The target was the bacterial protein PZ12b.

Target sequence: MKKLTTTKRFLKHYKKRVSDKDDEIFKYVVDKLLKGGKLERKFRDHQLSGDLREFRECHLKNDLLLIYQAFEDEIRLIDIGSHAQLFR

Starting nanobody, numbered sequentially along the chain: QVQLQESGGGSVQPGGSLTLSCAASGYTFSLSRMGWFRQAPGKENEGVAAITPLLGTTTYADSVKGRFTISRDNAKDTVYLRMNSLKPEDTAIYYCASTRSRTGGFGNYKYWGQGTQVTVSS

Predicted structure:
Amino acid sequence: MKKLTTTKRFLKHYKKRVSDKDDEIFKYVVDKLLKGGKLERKFRDHQLSGDLREFRECHLKNDLLLIYQAFEDEIRLIDIGSHAQLFR
Amino acid sequence: QVQLQESGGGSVQPGGSLTLSCAASGYTFSLSRMGWFRQAPGKENEGVAAITPLLGTTTYADSVKGRFTISRDNAKDTVYLRMNSLKPEDTAIYYCASTRSRTGGFGNYKYWGQGTQVTVSS
């Protein structure tokens, strides 16, 4: 099972942007990532392009996105929010 | 398989201190709310302290506020209970417990350890 790390930015935004209901979905997704499993298609997990290609993105729901890095022994949570919040 | 193992129990005099540890394995500790519970002879199991996984928000029973401190070390998959100013009424078997729920304080814990005895007497 991989290690979980977070950025300060992620924790700040997790507190503000993730409801208790969203937290159930969030923990499901992160648990699968930590176990090295593939996410179901509905989460639209993918590598970002261009200068951001070191990052991955998945959709916890329609407009709640998780930005993360996946290493051999680590999942690093970078940020969380809507598309507008993350990419404006 | 999920395993929780408490340690650090023992006998102390009133006013003394102990620190309990709970080592976790077989599940994702870093995503779990951890709790300490206790059961004194002839009494129901009661919640003592709980801590959330990411934000580290703590909850305490009124009877232990100011005396007990819960903390966690996600690198070691370990939760702690520092107990200061111990009283005879703190005598109990102390249990570590784990749940995936973010809410609920002391409710709905799924995984439990075997317990460690704390005895406070002169």

All structures described here, and all gains, losses and neutral results, were computed rather than measured.

The first round made the change T103S in the binder's CDR3, and the variant scored above the starting design. Threonine had only grazed the target's D20, whereas serine formed a hydrogen bond with it, perhaps because the hydroxyl could turn more freely without the neighbouring methyl group. Elsewhere, binder R100 lost a hydrogen bond to the backbone of target K27 but gained packing on that residue and a salt bridge to target D31, while binder S30 and L31 stopped packing on target L4. T103S was carried forward.

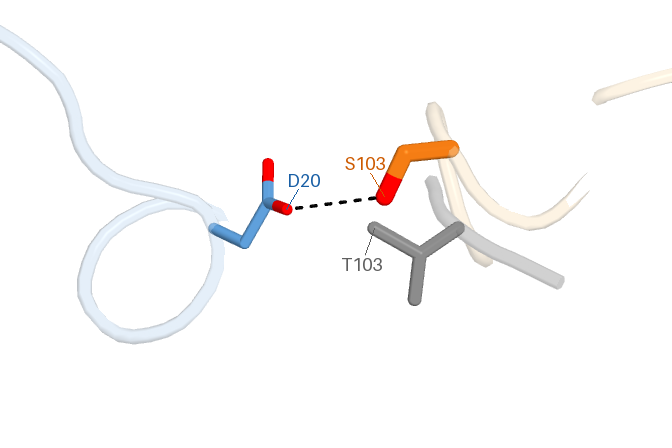
T103S beside target D20, with the old side chain in gray, the new one in orange and target residues in blue. Throughout, dashed lines are the polar contacts of just the one model drawn; a bond that most other predictions lack is treated as absent in the text.

Round 2 combined S30I in CDR1 with S103N in CDR3, and the pair scored far below the best design so far. Binder S30 had lightly touched target L4 and L34, and binder S103 had been hydrogen-bonded to target D20. The variant could not be placed reliably on the target, so neither change could be blamed individually, and both were dropped.

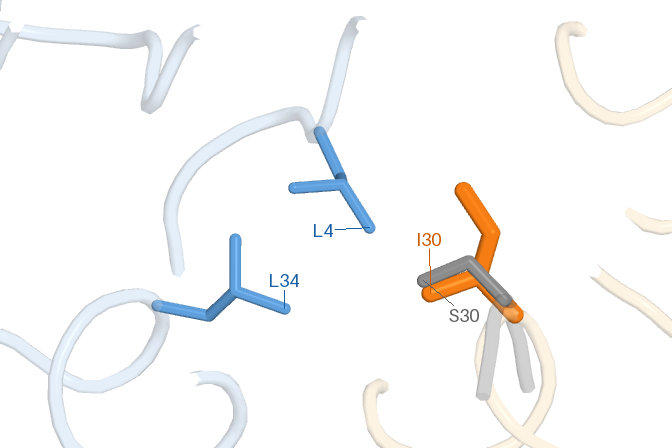
S30I with target L4 and L34.

S32A, tried in CDR1 in round 3, left the predicted affinity essentially unchanged. Neither serine nor alanine made a persistent contact with the target, which suggested that the hydroxyl contributed little. Serine was retained.

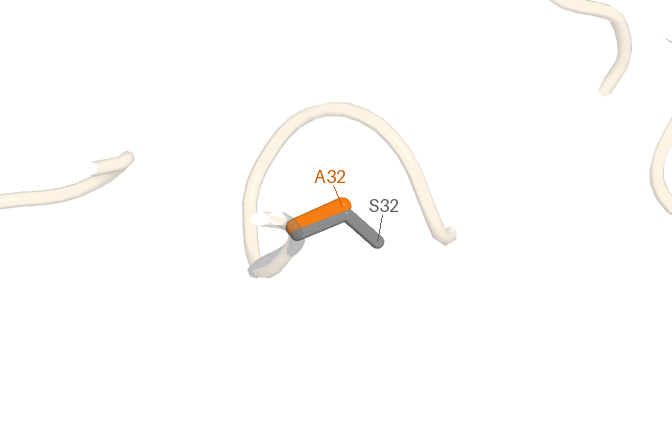
S32A, with no target residue near enough to be drawn.

In round 4, the CDR3 change R102F was expected to reduce affinity sharply. The arginine had packed against target Y14 and D23, formed a salt bridge with D20, and made hydrogen bonds to Y14 and to the backbone of the loop residues V18 and S19. Phenylalanine has neither a charge nor a side-chain hydrogen-bond donor, and the variant yielded no dependable binding arrangement. Arginine stayed.

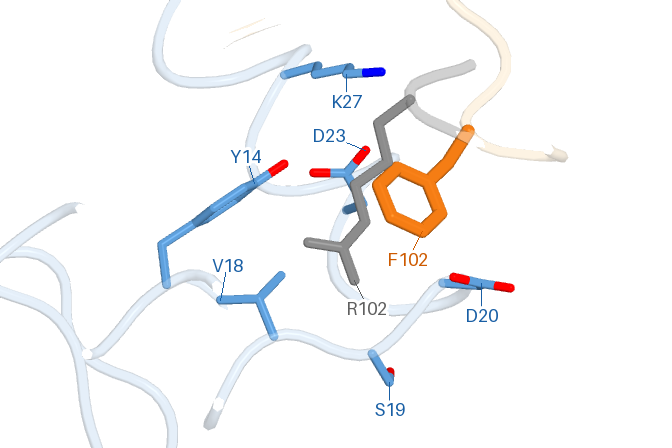
R102F among target Y14, V18, S19, D20, D23 and K27.

Round 5 introduced S101K, also in CDR3, which scored above the best design so far. The serine had just brushed target K27, while the longer, positively charged lysine formed a salt bridge with target E24. Together with D20 and D23, that glutamate makes an acidic stretch of helix, a plausible match for an added positive charge. S101K was kept.

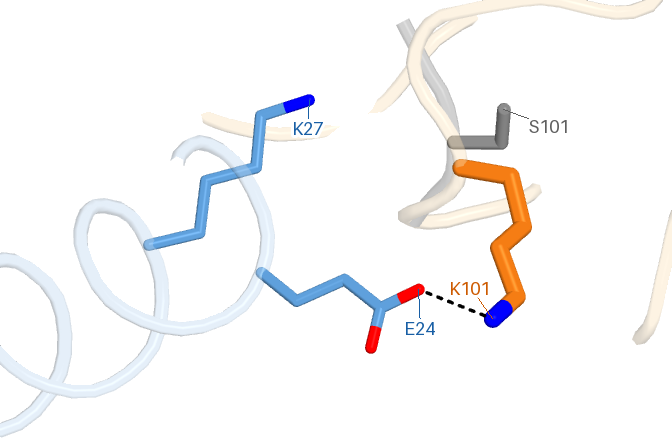
S101K near target E24 and K27.

With R102H in round 6, the design fell far below the best so far. Histidine packed on target D20 and D23 and made a hydrogen bond to D23, but arginine's salt bridge to D20 and its bonds to the V18 and S19 backbone were gone. A shorter, mostly neutral side chain probably could not both reach that loop and complement the nearby acids. The change was rejected.

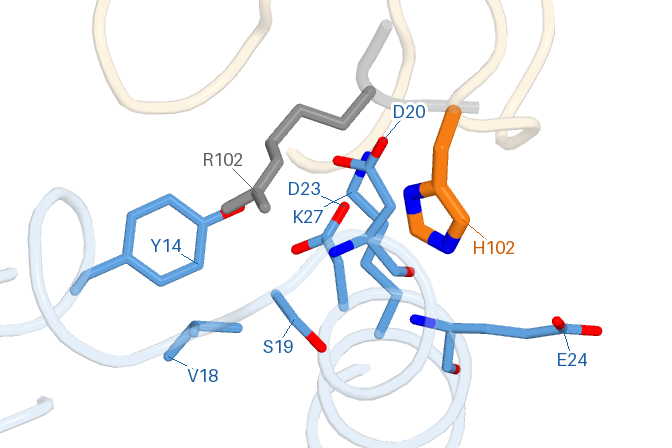
R102H with target Y14, V18, S19, D20, D23, E24 and K27.

Round 7 tested L55F in CDR2 and gave a large expected reduction in affinity. Phenylalanine packed against the same helical target residues as leucine had, namely L11, Y14 and K15, so the contacts did not explain the loss. The bulkier, flat ring may have fitted this surface less well. Leucine was retained.

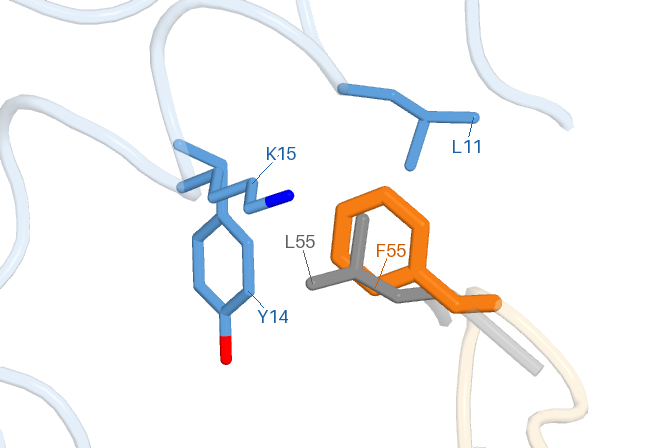
L55F against target L11, Y14 and K15.

L55I followed in round 8 and scored below the best design so far. Isoleucine still packed on target Y14 and K15 but no longer on L11, although binder L31 and R100 each gained a hydrogen bond with target K27. Isoleucine matches leucine in size but branches closer to the backbone, so shape appeared to matter as well as hydrophobicity. It was not adopted.

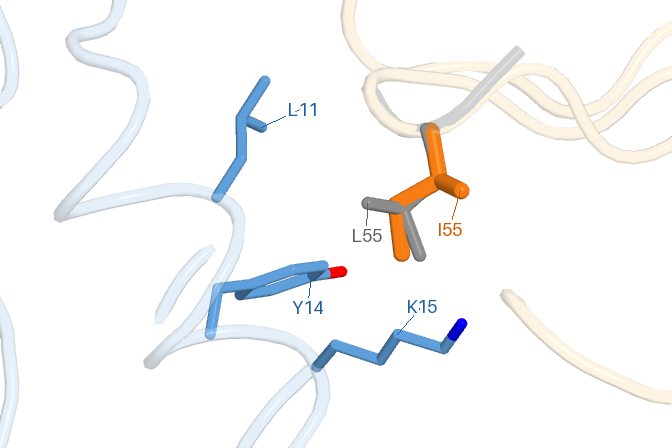
L55I beside target L11, Y14 and K15.

In round 9, L55G was expected to reduce affinity greatly. Glycine removed the side chain that had covered target L11, Y14 and K15, and the prediction did not settle on a credible complex. Lost hydrophobic packing and a more flexible CDR2 were both possible causes. Leucine remained in place.

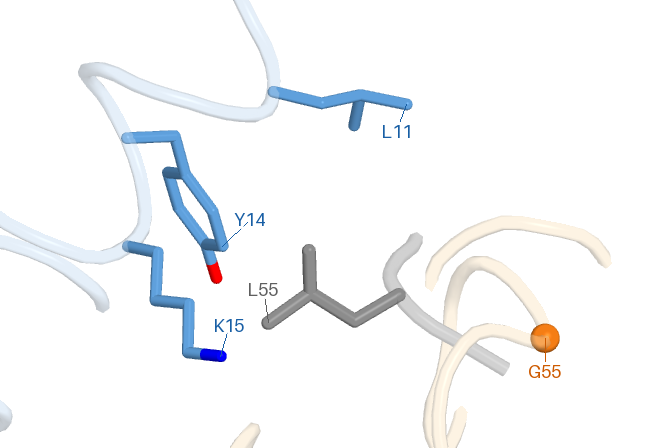
L55G, laid onto the earlier design's pose, with target L11, Y14 and K15.

The CDR1 change S30A, made in round 10, was expected to enhance affinity. Serine had made only glancing contact with target L4 and L34, whereas alanine packed on L4, which lies in a strand. A small nonpolar group probably suited this leucine surface better than a hydroxyl did. The variant became the best design so far.

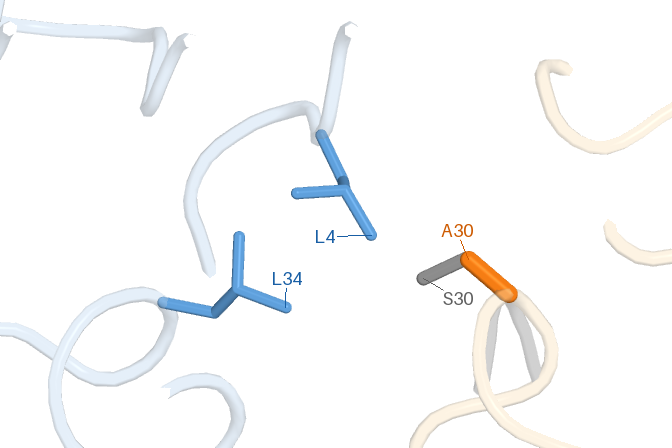
S30A near target L4 and L34.

Round 11 made L31W in CDR1, and the result scored far below the best design so far. Leucine had packed on target K27, V30 and D31, with a backbone hydrogen bond to K27. Tryptophan lacked that bond, but packed on target L4, F26, K27 and V30 and made a hydrogen bond to D31. Binder R102 gained polar contacts with target Y14 and D23, yet binder A30 lost its packing on target L4 and binder K101 its salt bridge to target E24. The large ring may have shifted the binder enough to undo those earlier gains, and it was discarded.

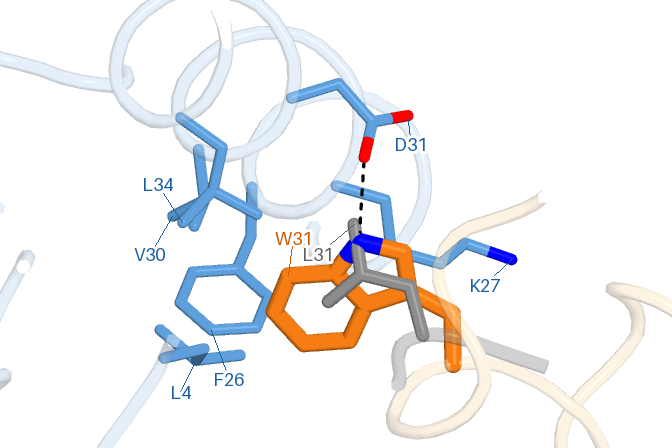
L31W among target L4, F26, K27, V30, D31 and L34.

A steep drop in predicted affinity followed R102I in round 12. The variant had no trustworthy placement on the target. Isoleucine is short, branched and nonpolar, and offered no substitute for arginine's salt bridge to target D20 or its hydrogen bonds to the V18 and S19 backbone. Arginine was kept.

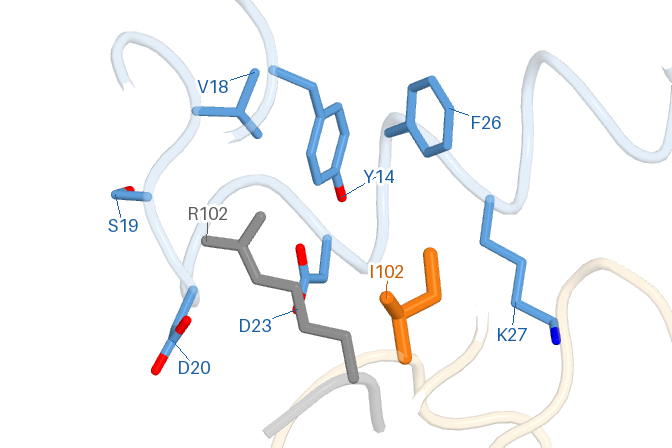
R102I with target Y14, V18, S19, D20, D23, F26 and K27.

In round 13, T28K in CDR1 scored far below the best design so far. Threonine had packed on target M1 and formed a hydrogen bond with target D31. Lysine packed on M1, D31 and K35, but lost the hydrogen bond and brought its positive charge close to that of target K35, both of which probably counted against it. Elsewhere, binder L31 traded packing on target D31 for L4, and binder R102 gained polar contacts with target Y14 and D23. The change was dropped.

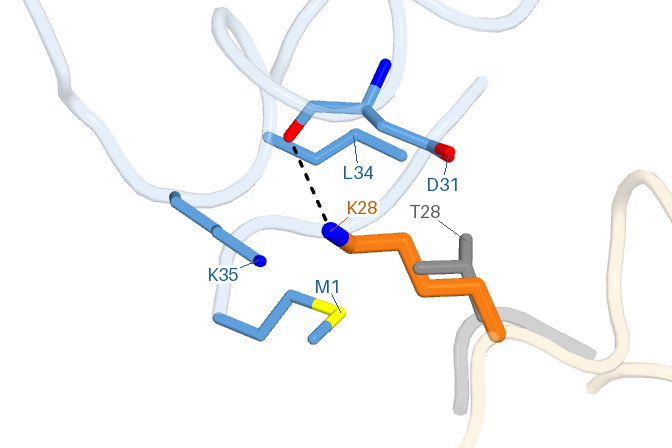
T28K near target M1, D31, L34 and K35.

Round 14 tried T28Y, which was expected to reduce affinity markedly. Tyrosine only skimmed target D31, keeping neither threonine's hydrogen bond to it nor the packing on target M1. Binder R102 again gained contacts with target Y14 and D23. Since tyrosine is uncharged, repulsion could not explain both results at position 28, and the loss of a compact hydrogen-bonding partner for D31 was the likelier shared cause. Threonine stayed.

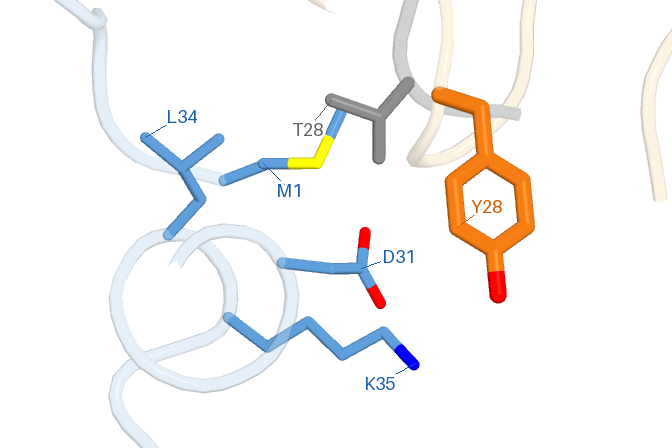
T28Y beside target M1, D31, L34 and K35.

Round 15 paired P53A in CDR2 with R100W in CDR3, and together they scored above the best design so far. Proline had been in marginal contact with target K27, and alanine made no lasting contact. Tryptophan preserved arginine's backbone hydrogen bond to target K27 and added packing on K27 and D31. That packing might have helped, as might altered flexibility in CDR2, but the two effects could not be separated. Both changes were carried forward.

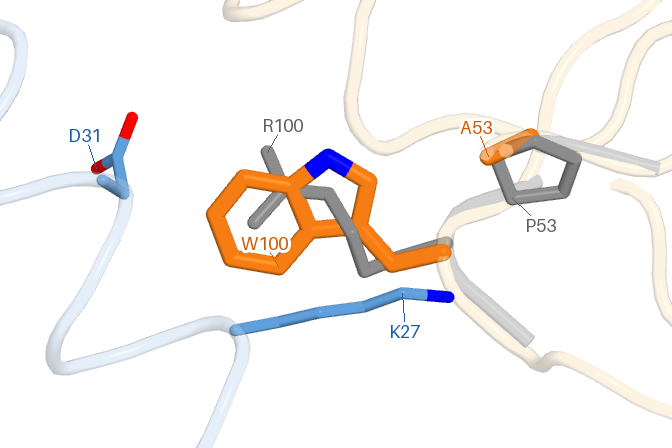
R100W and P53A with target K27 and D31.

R102L, in round 16, was expected to reduce affinity. Leucine maintained arginine's packing on target Y14 and D23 but lost the salt bridge to D20 and the hydrogen bonds to the V18 and S19 backbone. Packing alone therefore seemed to supply only part of what this position contributed, and the change was not kept.

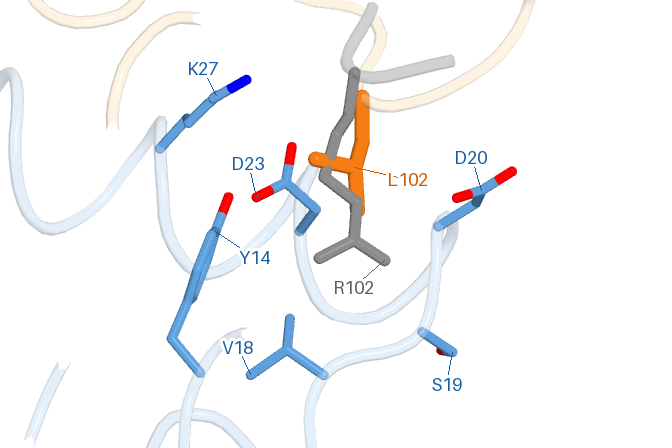
R102L among target Y14, V18, S19, D20, D23 and K27.

In round 17, W100N scored about level with the best design so far. Asparagine kept the backbone hydrogen bond to target K27 while giving up tryptophan's packing on K27 and D31. This suggested that the ring's packing was dispensable, and cautioned against crediting it with the gain in round 15. With no advantage from the change, tryptophan remained.

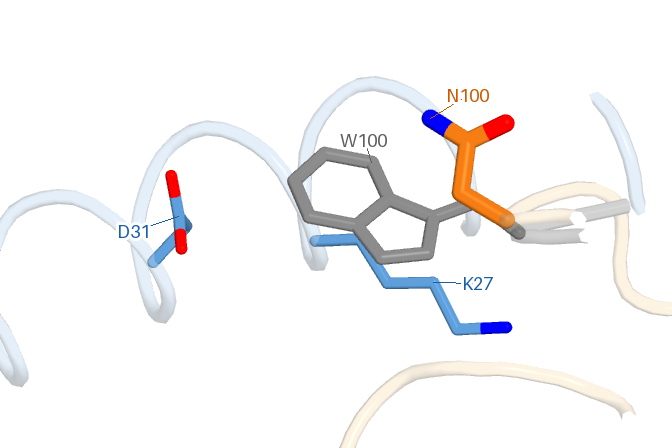
W100N beside target K27 and D31.

Round 18 tested R102K, with little effect on predicted affinity. Like arginine, lysine packed on target Y14 and D23, and it made hydrogen bonds to the backbone of Y14 and V18 in place of V18 and S19. It formed no salt bridge with target D20, so a long, positively charged side chain that donated hydrogen bonds to the backbone appeared sufficient. Arginine was nonetheless retained.

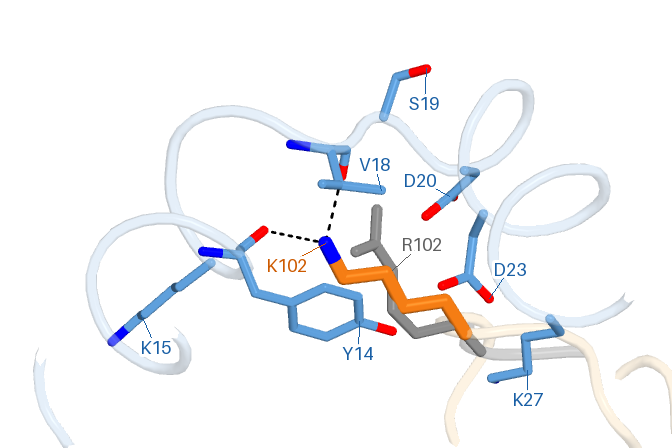
R102K with target Y14, K15, V18, S19, D20, D23 and K27.

In round 19, R102M scored far below the best design so far. Methionine made none of arginine's contacts and packed instead on target F26 and K27. Binder S103 switched its hydrogen bond from target D20 to D23, and binder S32 gained one to target K27, while binder L55 lost its packing on target Y14 and binder W100 its packing on target D31. Length and flexibility without a charged tip apparently could not hold the original arrangement, and the change was rejected.

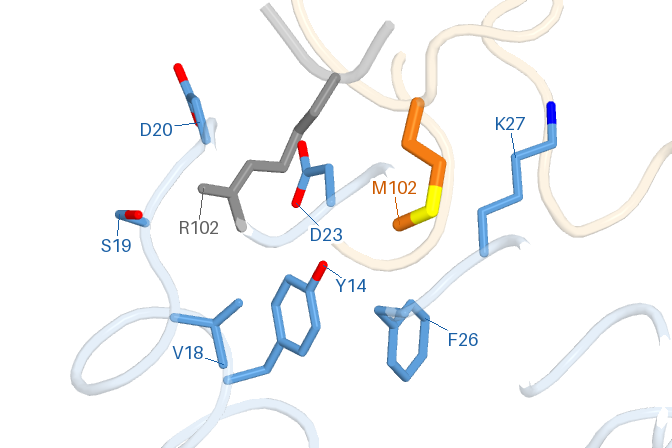
R102M among target Y14, V18, S19, D20, D23, F26 and K27.

The best design overall was that of round 15, which carried S30A, P53A, R100W, S101K and T103S. It scored far above the starting nanobody, and its interface was predicted with confidence.

Final sequence: QVQLQESGGGSVQPGGSLTLSCAASGYTFALSRMGWFRQAPGKENEGVAAITALLGTTTYADSVKGRFTISRDNAKDTVYLRMNSLKPEDTAIYYCASTWKRSGGFGNYKYWGQGTQVTVSS

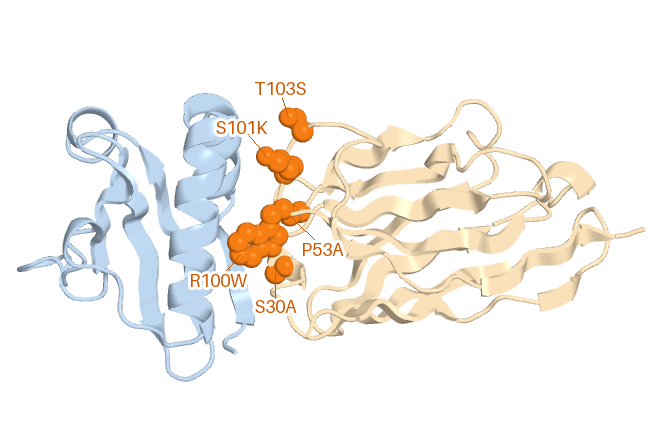
The whole final complex, with the target in pale blue, the binder in pale orange and the side chains that differ from the start as orange spheres.

For this target, the predictions favored a CDR3 that met the acidic helical surface with positive charges and hydrogen-bond donors. Binder position 102 needed a long, basic side chain, arginine or lysine, that packed on target Y14 and D23 and reached the backbone around V18. Histidine and every nonpolar replacement tried there fared worse. Lysine at binder position 101 paired with target E24, and serine at 103 with target D20. Position 100 was more tolerant, with tryptophan and asparagine performing alike and both bonding to target K27 through the backbone.

In CDR1 and CDR2, the predictions favored small or medium side chains of the right shape. Binder T28 supplied a hydrogen bond to target D31, binder A30 packed on target L4, and binder L31 lay against target K27, V30 and D31. Binder L55 covered target L11, Y14 and K15, and neither glycine, isoleucine nor phenylalanine could stand in for it. Binder L54 packed on target Y14 and F26 but was never varied. The changes to avoid were large aromatic rings at binder positions 28, 31 and 55, a lysine at 28 beside target K35, and loss of the positive charge at 102. Touching more target residues did not in itself improve the predicted affinity.